The starting design is an 84-residue minibinder that lays its second and third helices against a DUF6968 domain-containing protein from Hyphomicrobiales.

Target sequence: MIVASRTLRLIKDNITTDVVIELGGPEPDECAWTCRYDIHWPDGRVSSFATGVDEVQALHLALQRIGFDPYRSPHHRAGHLAWEQAGDGYGFPVPKNARHLLIGSDITFEG

Starting design: GPKKIMEDYVAALKEAVKEANTPEEVTKLFYKAHKKTAKALAKATKGDEKLFRKTFREFGNLSLAAFLDMYMARDEKMRRKAAQ

Co-folded model of the target and the binder:
């Protein structure tokens, strides 16, 4: 069940393509909690998960995995990816070891 | 115990990243190691709720860090090849 979503814009050659990000709710899995997510990149769907000791940790870790994925993408490196404005970040938390990658407003609010 | 199981997990991921050639291979190797490790940790902490909670909280954080390290290392290798 999808509990939250966000759409990023991929802007290339004057064409805008939606990149839909979907977050699933935490579910019990092997005595822990698993939170799945999907990122609908135009060049390939990412379907993955995070596992936590409880619902809160699973959600928190899943959001951080989601937050990292745009930054590691070739679309971000090319400067073609935007949430609201290109260069202003994507509004997701990121893992501690990825905080140096943050740009724009993400530096202030997610760093 | 749980510490050894998590150490073996990290070691397995470090070896796997040496052989991964595509992002898809990194994801597959991560998923396989993660599932195997989760099962072993569940078995090792069965009947000890306090140890279970401590262990899986640590495993969650470790798994996130390890995933990123694998991906960043693989991406850096590919960027160097493209720049040559």

Binder helix 2 rests Y31 and H34 on the target's strand residue F49. Helix 3 runs from target C31 and V53, past Q57 and R65, to F68, R72 and N97. Nothing here is measured: the structures and all effects on binding are a model's predictions. Each trial mutates the best design so far, the incumbent, and is judged against it.

## Trial 1: G60V

There is reason to expect that G60V weakens binding. The glycine sits in helix 3, just brushing target T51, Q57 and L61. The variant cannot be placed reliably, so its contacts are unknown, but a β-branched side chain may fit this helical site poorly. The starting design stays.

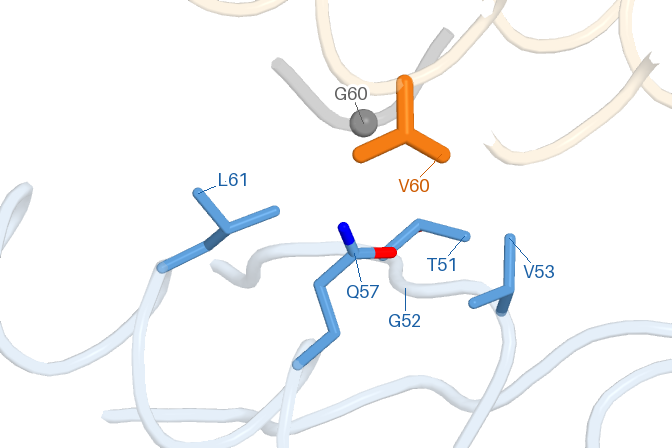
G60V near target T51, Q57 and L61, with the old side chain gray, the new one orange and target residues blue. The close-ups each come from a single predicted structure, whose polar contacts are dashed; the text goes by what most predictions agree on, which may be fewer bonds.

## Trial 2: Y31E, K35E, R53L

After Y31E, K35E and R53L, the binder is predicted to hold the target more loosely than the incumbent does. Beforehand, Y31 lies on target F49, while K35 and R53 form salt bridges with target D29 and D54. No dependable pose emerges. Removing two positive charges and adding two negative ones near these aspartates plausibly hurts, though the blame cannot be divided.

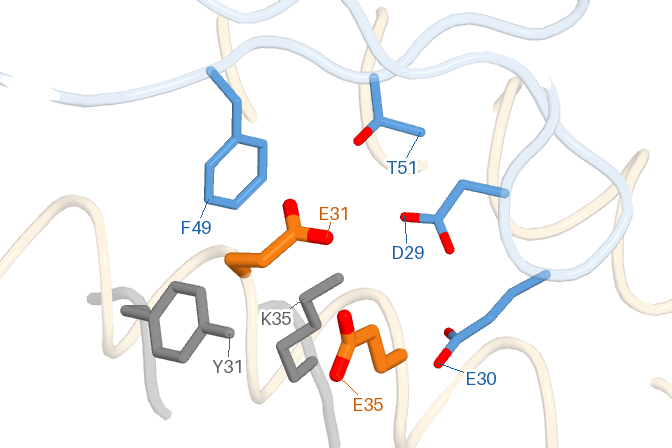
Y31E and K35E, overlaid on the earlier pose, with target D29, E30, F49 and T51.

## Trial 3: F52L, G60P, F67L

F52L, G60P and F67L, all in helix 3, likely make a poorer binder. The original phenylalanines meet target C31 and R65, and the variant's placement is uncertain. Proline, which lacks the amide hydrogen a helix relies on, is a natural suspect, but it is not tested alone.

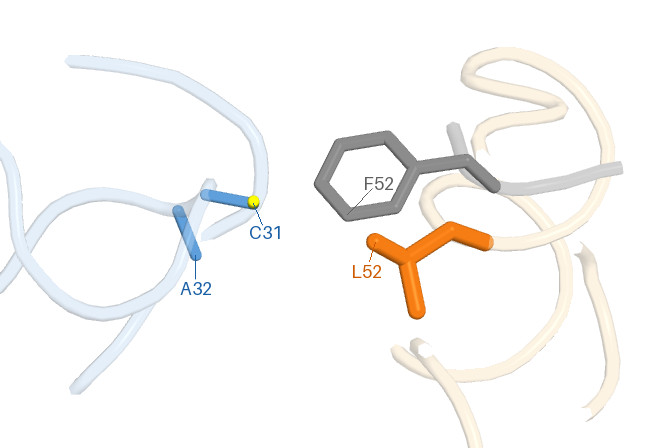
F52L, overlaid on the earlier pose, with target C31 and A32.

## Trial 4: Y31K

Y31K is expected to make binding neither stronger nor weaker. Lysine preserves the tyrosine's contact with target F49, reaches S48 and hydrogen-bonds to the backbone of S47. These additions may simply offset the lost ring, and the mutation is not kept.

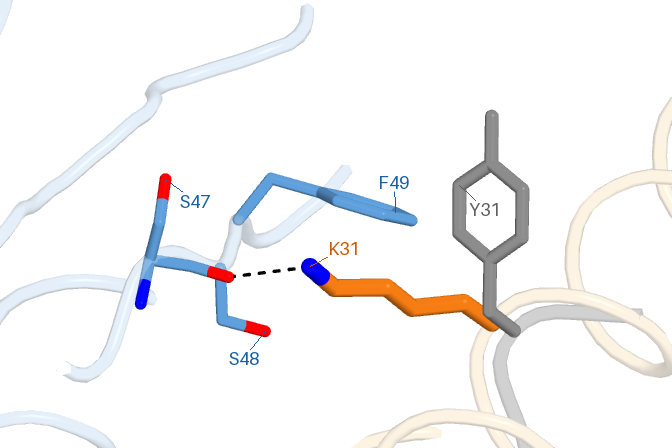
Y31K beside target S47, S48 and F49.

## Trial 5: L68T

After L68T, the modelled binder holds on far more tightly than the incumbent. Threonine touches the same target residues as leucine: F68, P95 and N97. The gains lie elsewhere on helix 3, where binder A65 makes a backbone hydrogen bond to target N97, binder D75 pairs with target R72, and binder R79 meets target R77. The smaller side chain may let the helix settle closer. L68T is carried forward.

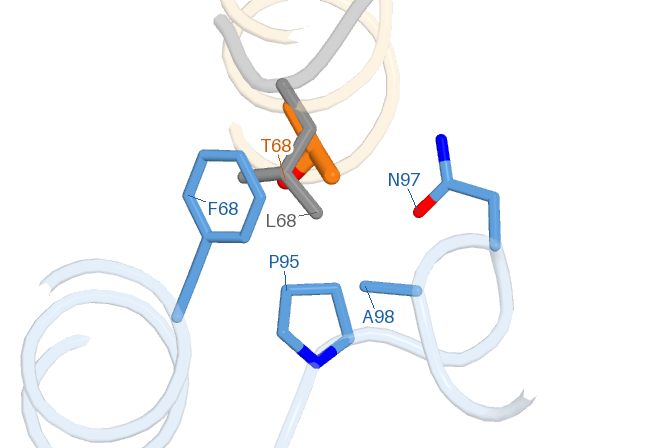
L68T among target F68, P95, N97 and A98.

## Trial 6: D69L

D69L likely gives a poorer binder than the new incumbent. The aspartate in helix 3 hydrogen-bonds to target N97, which leucine only grazes. Binder A42 gains contact with target C31, and binder R53 a salt bridge with target D54, but these apparently cannot repay the lost bond. Aspartate stays.

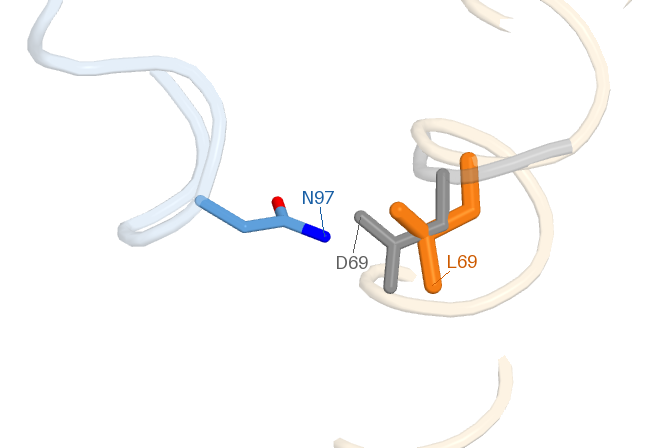
D69L next to target N97.

## Trial 7: P23D

There is reason to expect that P23D strengthens binding. Proline, early in helix 2, has no lasting contact with the target, whereas aspartate forms a salt bridge with target R72. A second acidic partner for that arginine, alongside binder D75, probably explains the gain. P23D joins the incumbent.

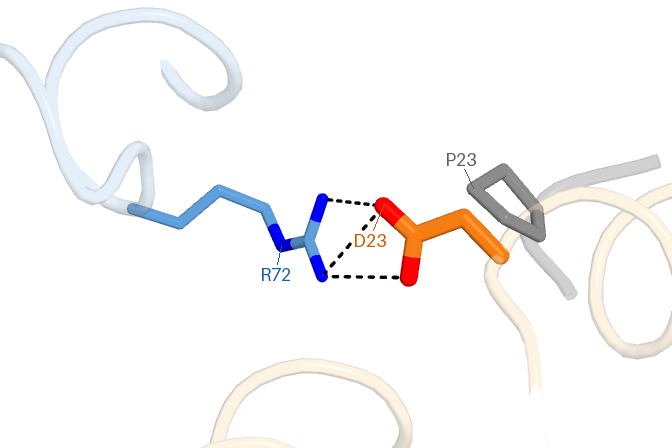
P23D with target R72.

## Trial 8: Y31K

With Y31K made in the updated incumbent, the predicted hold is about as tight as before. Lysine again adds target S48 and the S47 backbone to the tyrosine's contact with F49. Extra contacts need not bring a net benefit, and tyrosine remains.

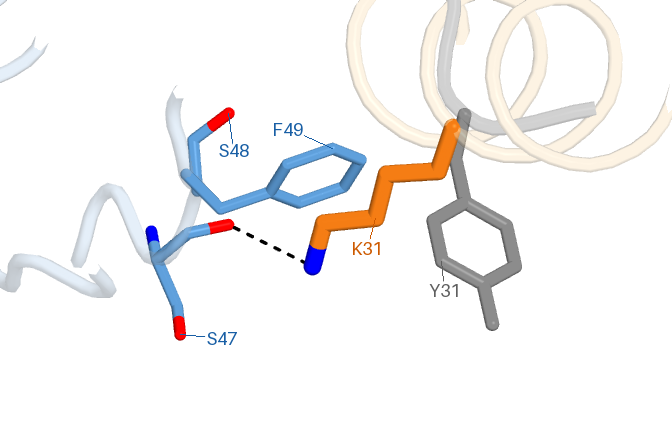
Y31K along target S47, S48 and F49.

## Trial 9: H34I, G60E, N61T

H34I, G60E and N61T together are likely on par with the incumbent. Isoleucine rests against target T51 but gives up histidine's hydrogen bond to it and contact with F49. Threonine loses asparagine's bond to target Q57. Glutamate, reaching further than glycine, bonds to target T51 and lies against G52 and Q57, so position 60 can house a side chain in this setting. Elsewhere, binder Y31 gains a bond to target D29 and binder D23 loses its salt bridge. The changes seem to cancel, and none is kept.

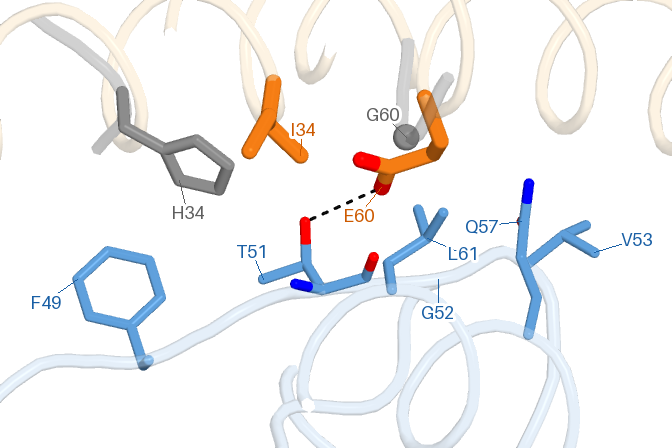
G60E and H34I with target F49, T51, G52 and Q57.

## Trial 10: F67S

F67S is expected to make binding stronger. The phenylalanine in helix 3 leans on target R65 and F68, while serine hydrogen-bonds to R65. Binder Y31 also gains a bond to the target's S47 backbone. The arginine appears to prefer a small polar partner here to a bulky ring. F67S is adopted.

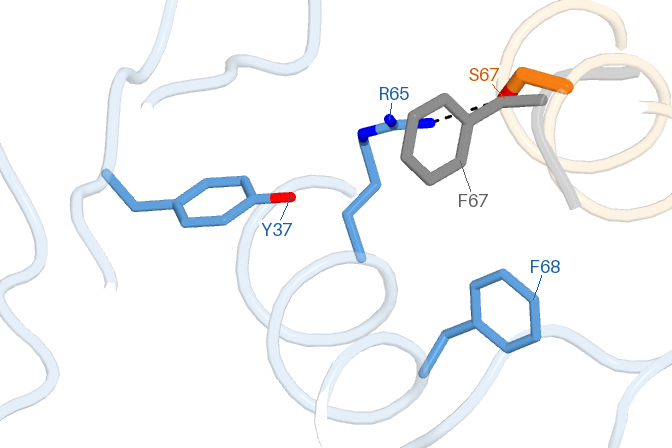
F67S near target Y37, R65 and F68.

## Trial 11: F56N

After F56N, the binder is computed to hold on about as tightly as the incumbent. Phenylalanine covers target A32 and V53. Asparagine retains V53 and bonds to the target's C31 backbone, perhaps an even exchange of packing for polar contact. The incumbent stands.

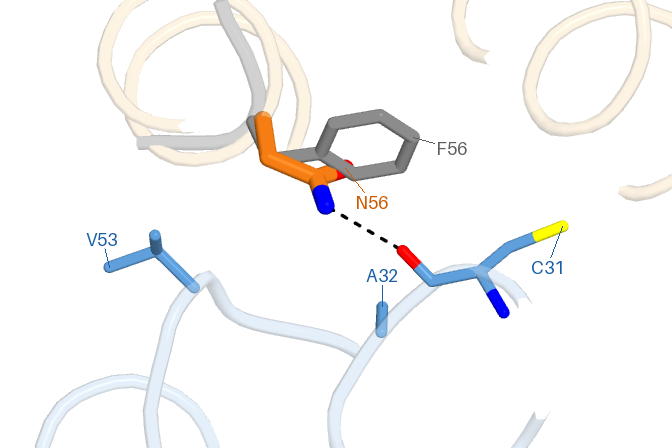
F56N beside target C31, A32 and V53.

## Trial 12: M72I

M72I likely leaves the binder level with the incumbent. Methionine, late in helix 3, spans target F68 and H100, while the shorter isoleucine reaches only F68. The H100 contact therefore seems to matter little. Methionine is retained.

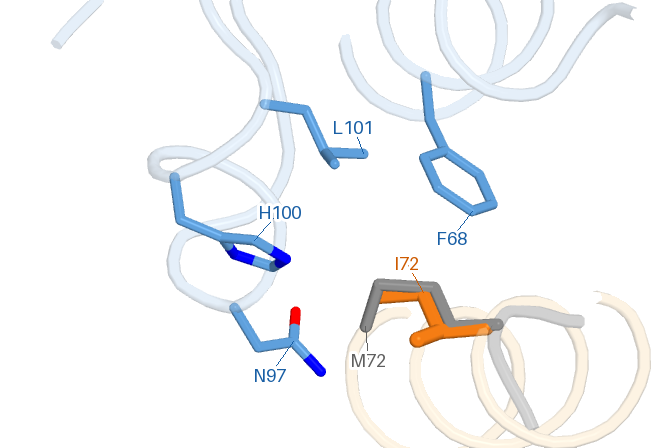
M72I with target F68, N97, H100 and L101.

## Trial 13: Y31K, F52S, F56V

There is reason to expect stronger binding from Y31K, F52S and F56V together. Lysine keeps the tyrosine's contacts with target S47 and F49 and adds S48. Serine largely gives up the ring's contact with target C31, while valine still covers target A32 and V53. Binder H34 and K35 gain packing against target T51 and F49, respectively. Shedding bulk may seat helix 2 better on the strand, but no single mutation can be credited. All three are carried forward.

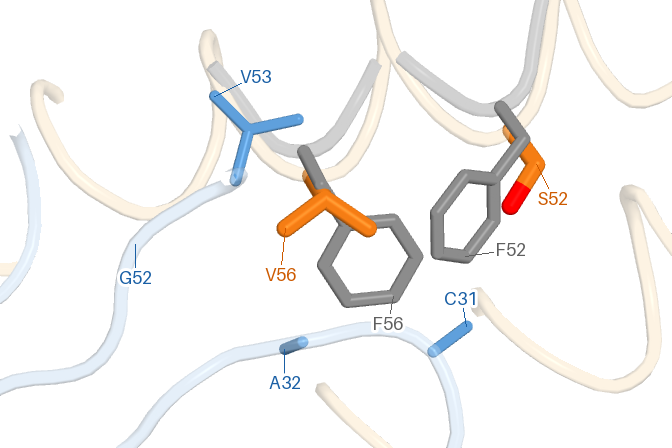
F56V and F52S with target C31, A32, G52 and V53.

## Trial 14: R57H

After R57H, the predicted grip is much like the incumbent's. Both side chains lie against target V53 and Q57, and the backbone hydrogen bond to Q57 persists. Arginine's charge seems dispensable here, but the mutation is not adopted.

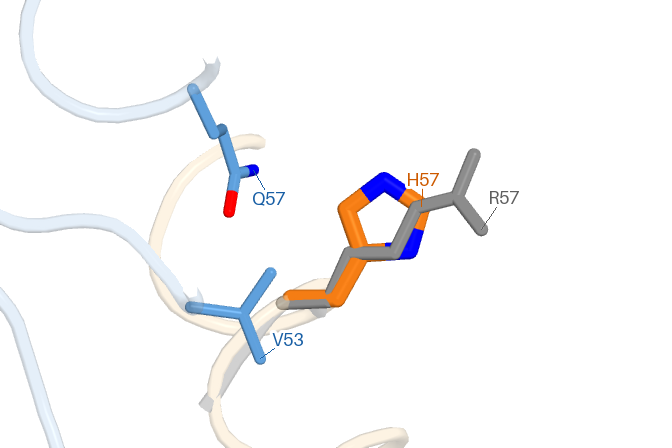
R57H against target V53 and Q57.

## Trial 15: R79E

R79E likely yields a binder on par with the incumbent. The arginine, near the end of helix 3, touches target R77 despite their like charges. Glutamate removes the repulsion but scarcely reaches R77, so lost packing may balance the relief. Arginine stays.

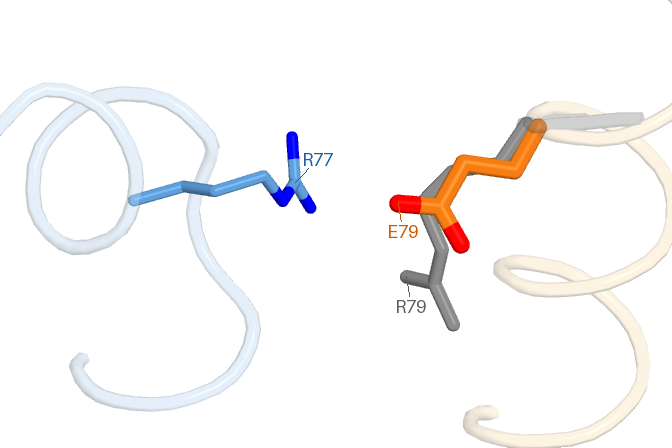
R79E near target R77.

## Trial 16: H34S

H34S is expected neither to strengthen nor to weaken binding. Serine still touches target F49 but loses histidine's packing and hydrogen bond at T51. Binder F59 now meets target T51 and binder A42 meets target C31, which may compensate. The incumbent is unchanged.

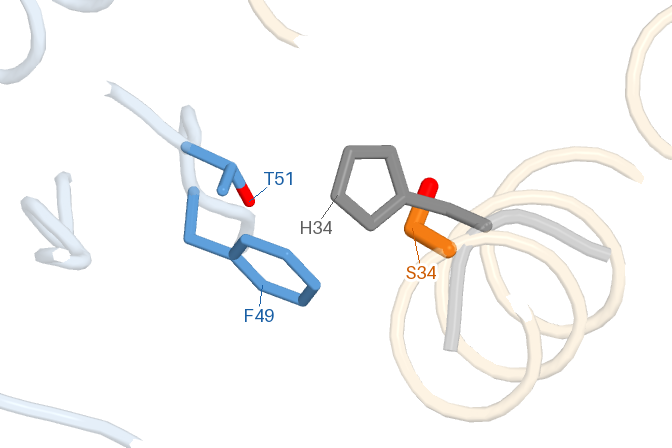
H34S beside target F49 and T51.

## Trial 17: F30L, R57H, T68V

After F30L, R57H and T68V, the modelled binder holds on more loosely than the incumbent. Leucine loses the phenylalanine's contact with target R65, and histidine preserves the arginine's contacts. Valine keeps threonine's neighbours and adds target A98, but the salt bridge from binder D75 to target R72 disappears. Since R57H alone is neutral, suspicion falls on the lost ring, the lost hydroxyl or both. The set is dropped.

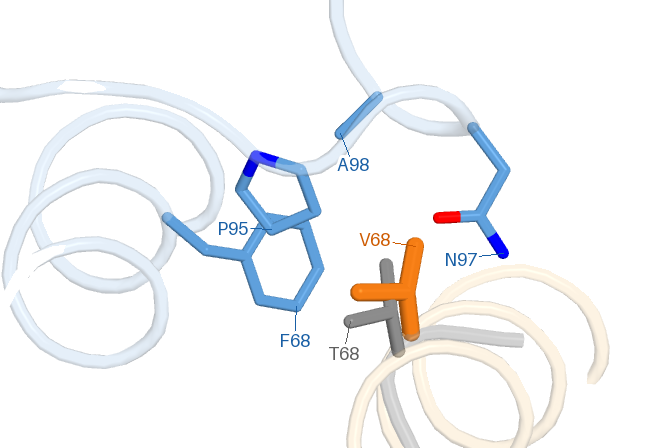
T68V among target F68, P95, N97 and A98.

## Trial 18: S67D

With S67D, the binder is likely a match for the incumbent. Serine's hydrogen bond to target R65 becomes a salt bridge, but binder F30 parts from that arginine and binder H34 from target T51. These losses may absorb the benefit of the charge pair, and serine stays.

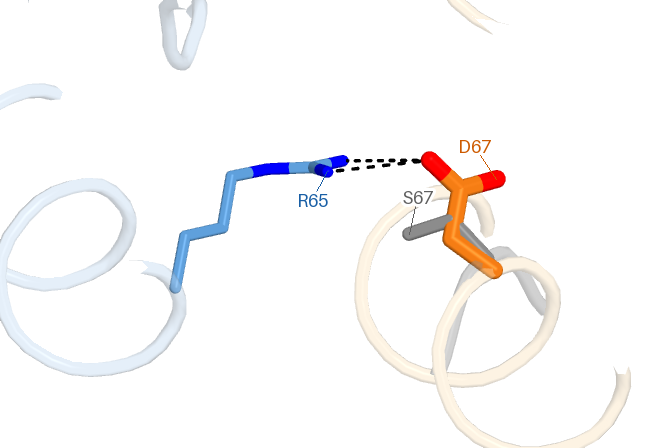
S67D with target R65.

## The final design

The best design overall is the incumbent from trial 13, carrying P23D, Y31K, F52S, F56V, F67S and L68T. It is predicted to bind far better than the start, and its interface is modelled with confidence.

Final design: GPKKIMEDYVAALKEAVKEANTDEEVTKLFKKAHKKTAKALAKATKGDEKLSRKTVREFGNLSLAASTDMYMARDEKMRRKAAQ

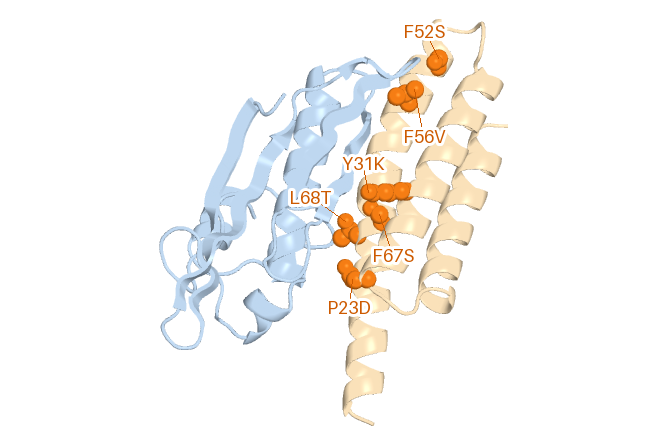
The final complex, with the target pale blue, the binder pale orange and side chains that differ from the start as orange spheres.

The predictions favor a binder whose helix 3 sets L64, Y71 and M72 against the target's helical face, with small or polar residues between them. The clearest preferences are threonine over leucine at binder position 68, serine or aspartate at 67 for target R65, and aspartate at 69 for target N97. Acidic residues at binder 23 and 75 pair with target R72. On helix 2, F30 covers target R65, while binder K31, H34 and K35 line the strand around target F49. Smaller residues at binder 52 and 56 are favored in combination with K31, and positions 34, 57, 72 and 79 tolerate the single substitutions tried.

The predictions argue against valine at binder position 60 and leucine at 69. With less certainty, because the mutations come in groups, they also discourage proline at 60, acids at 31 and 35 combined with loss of binder R53, and leucine at 30 combined with valine at 68.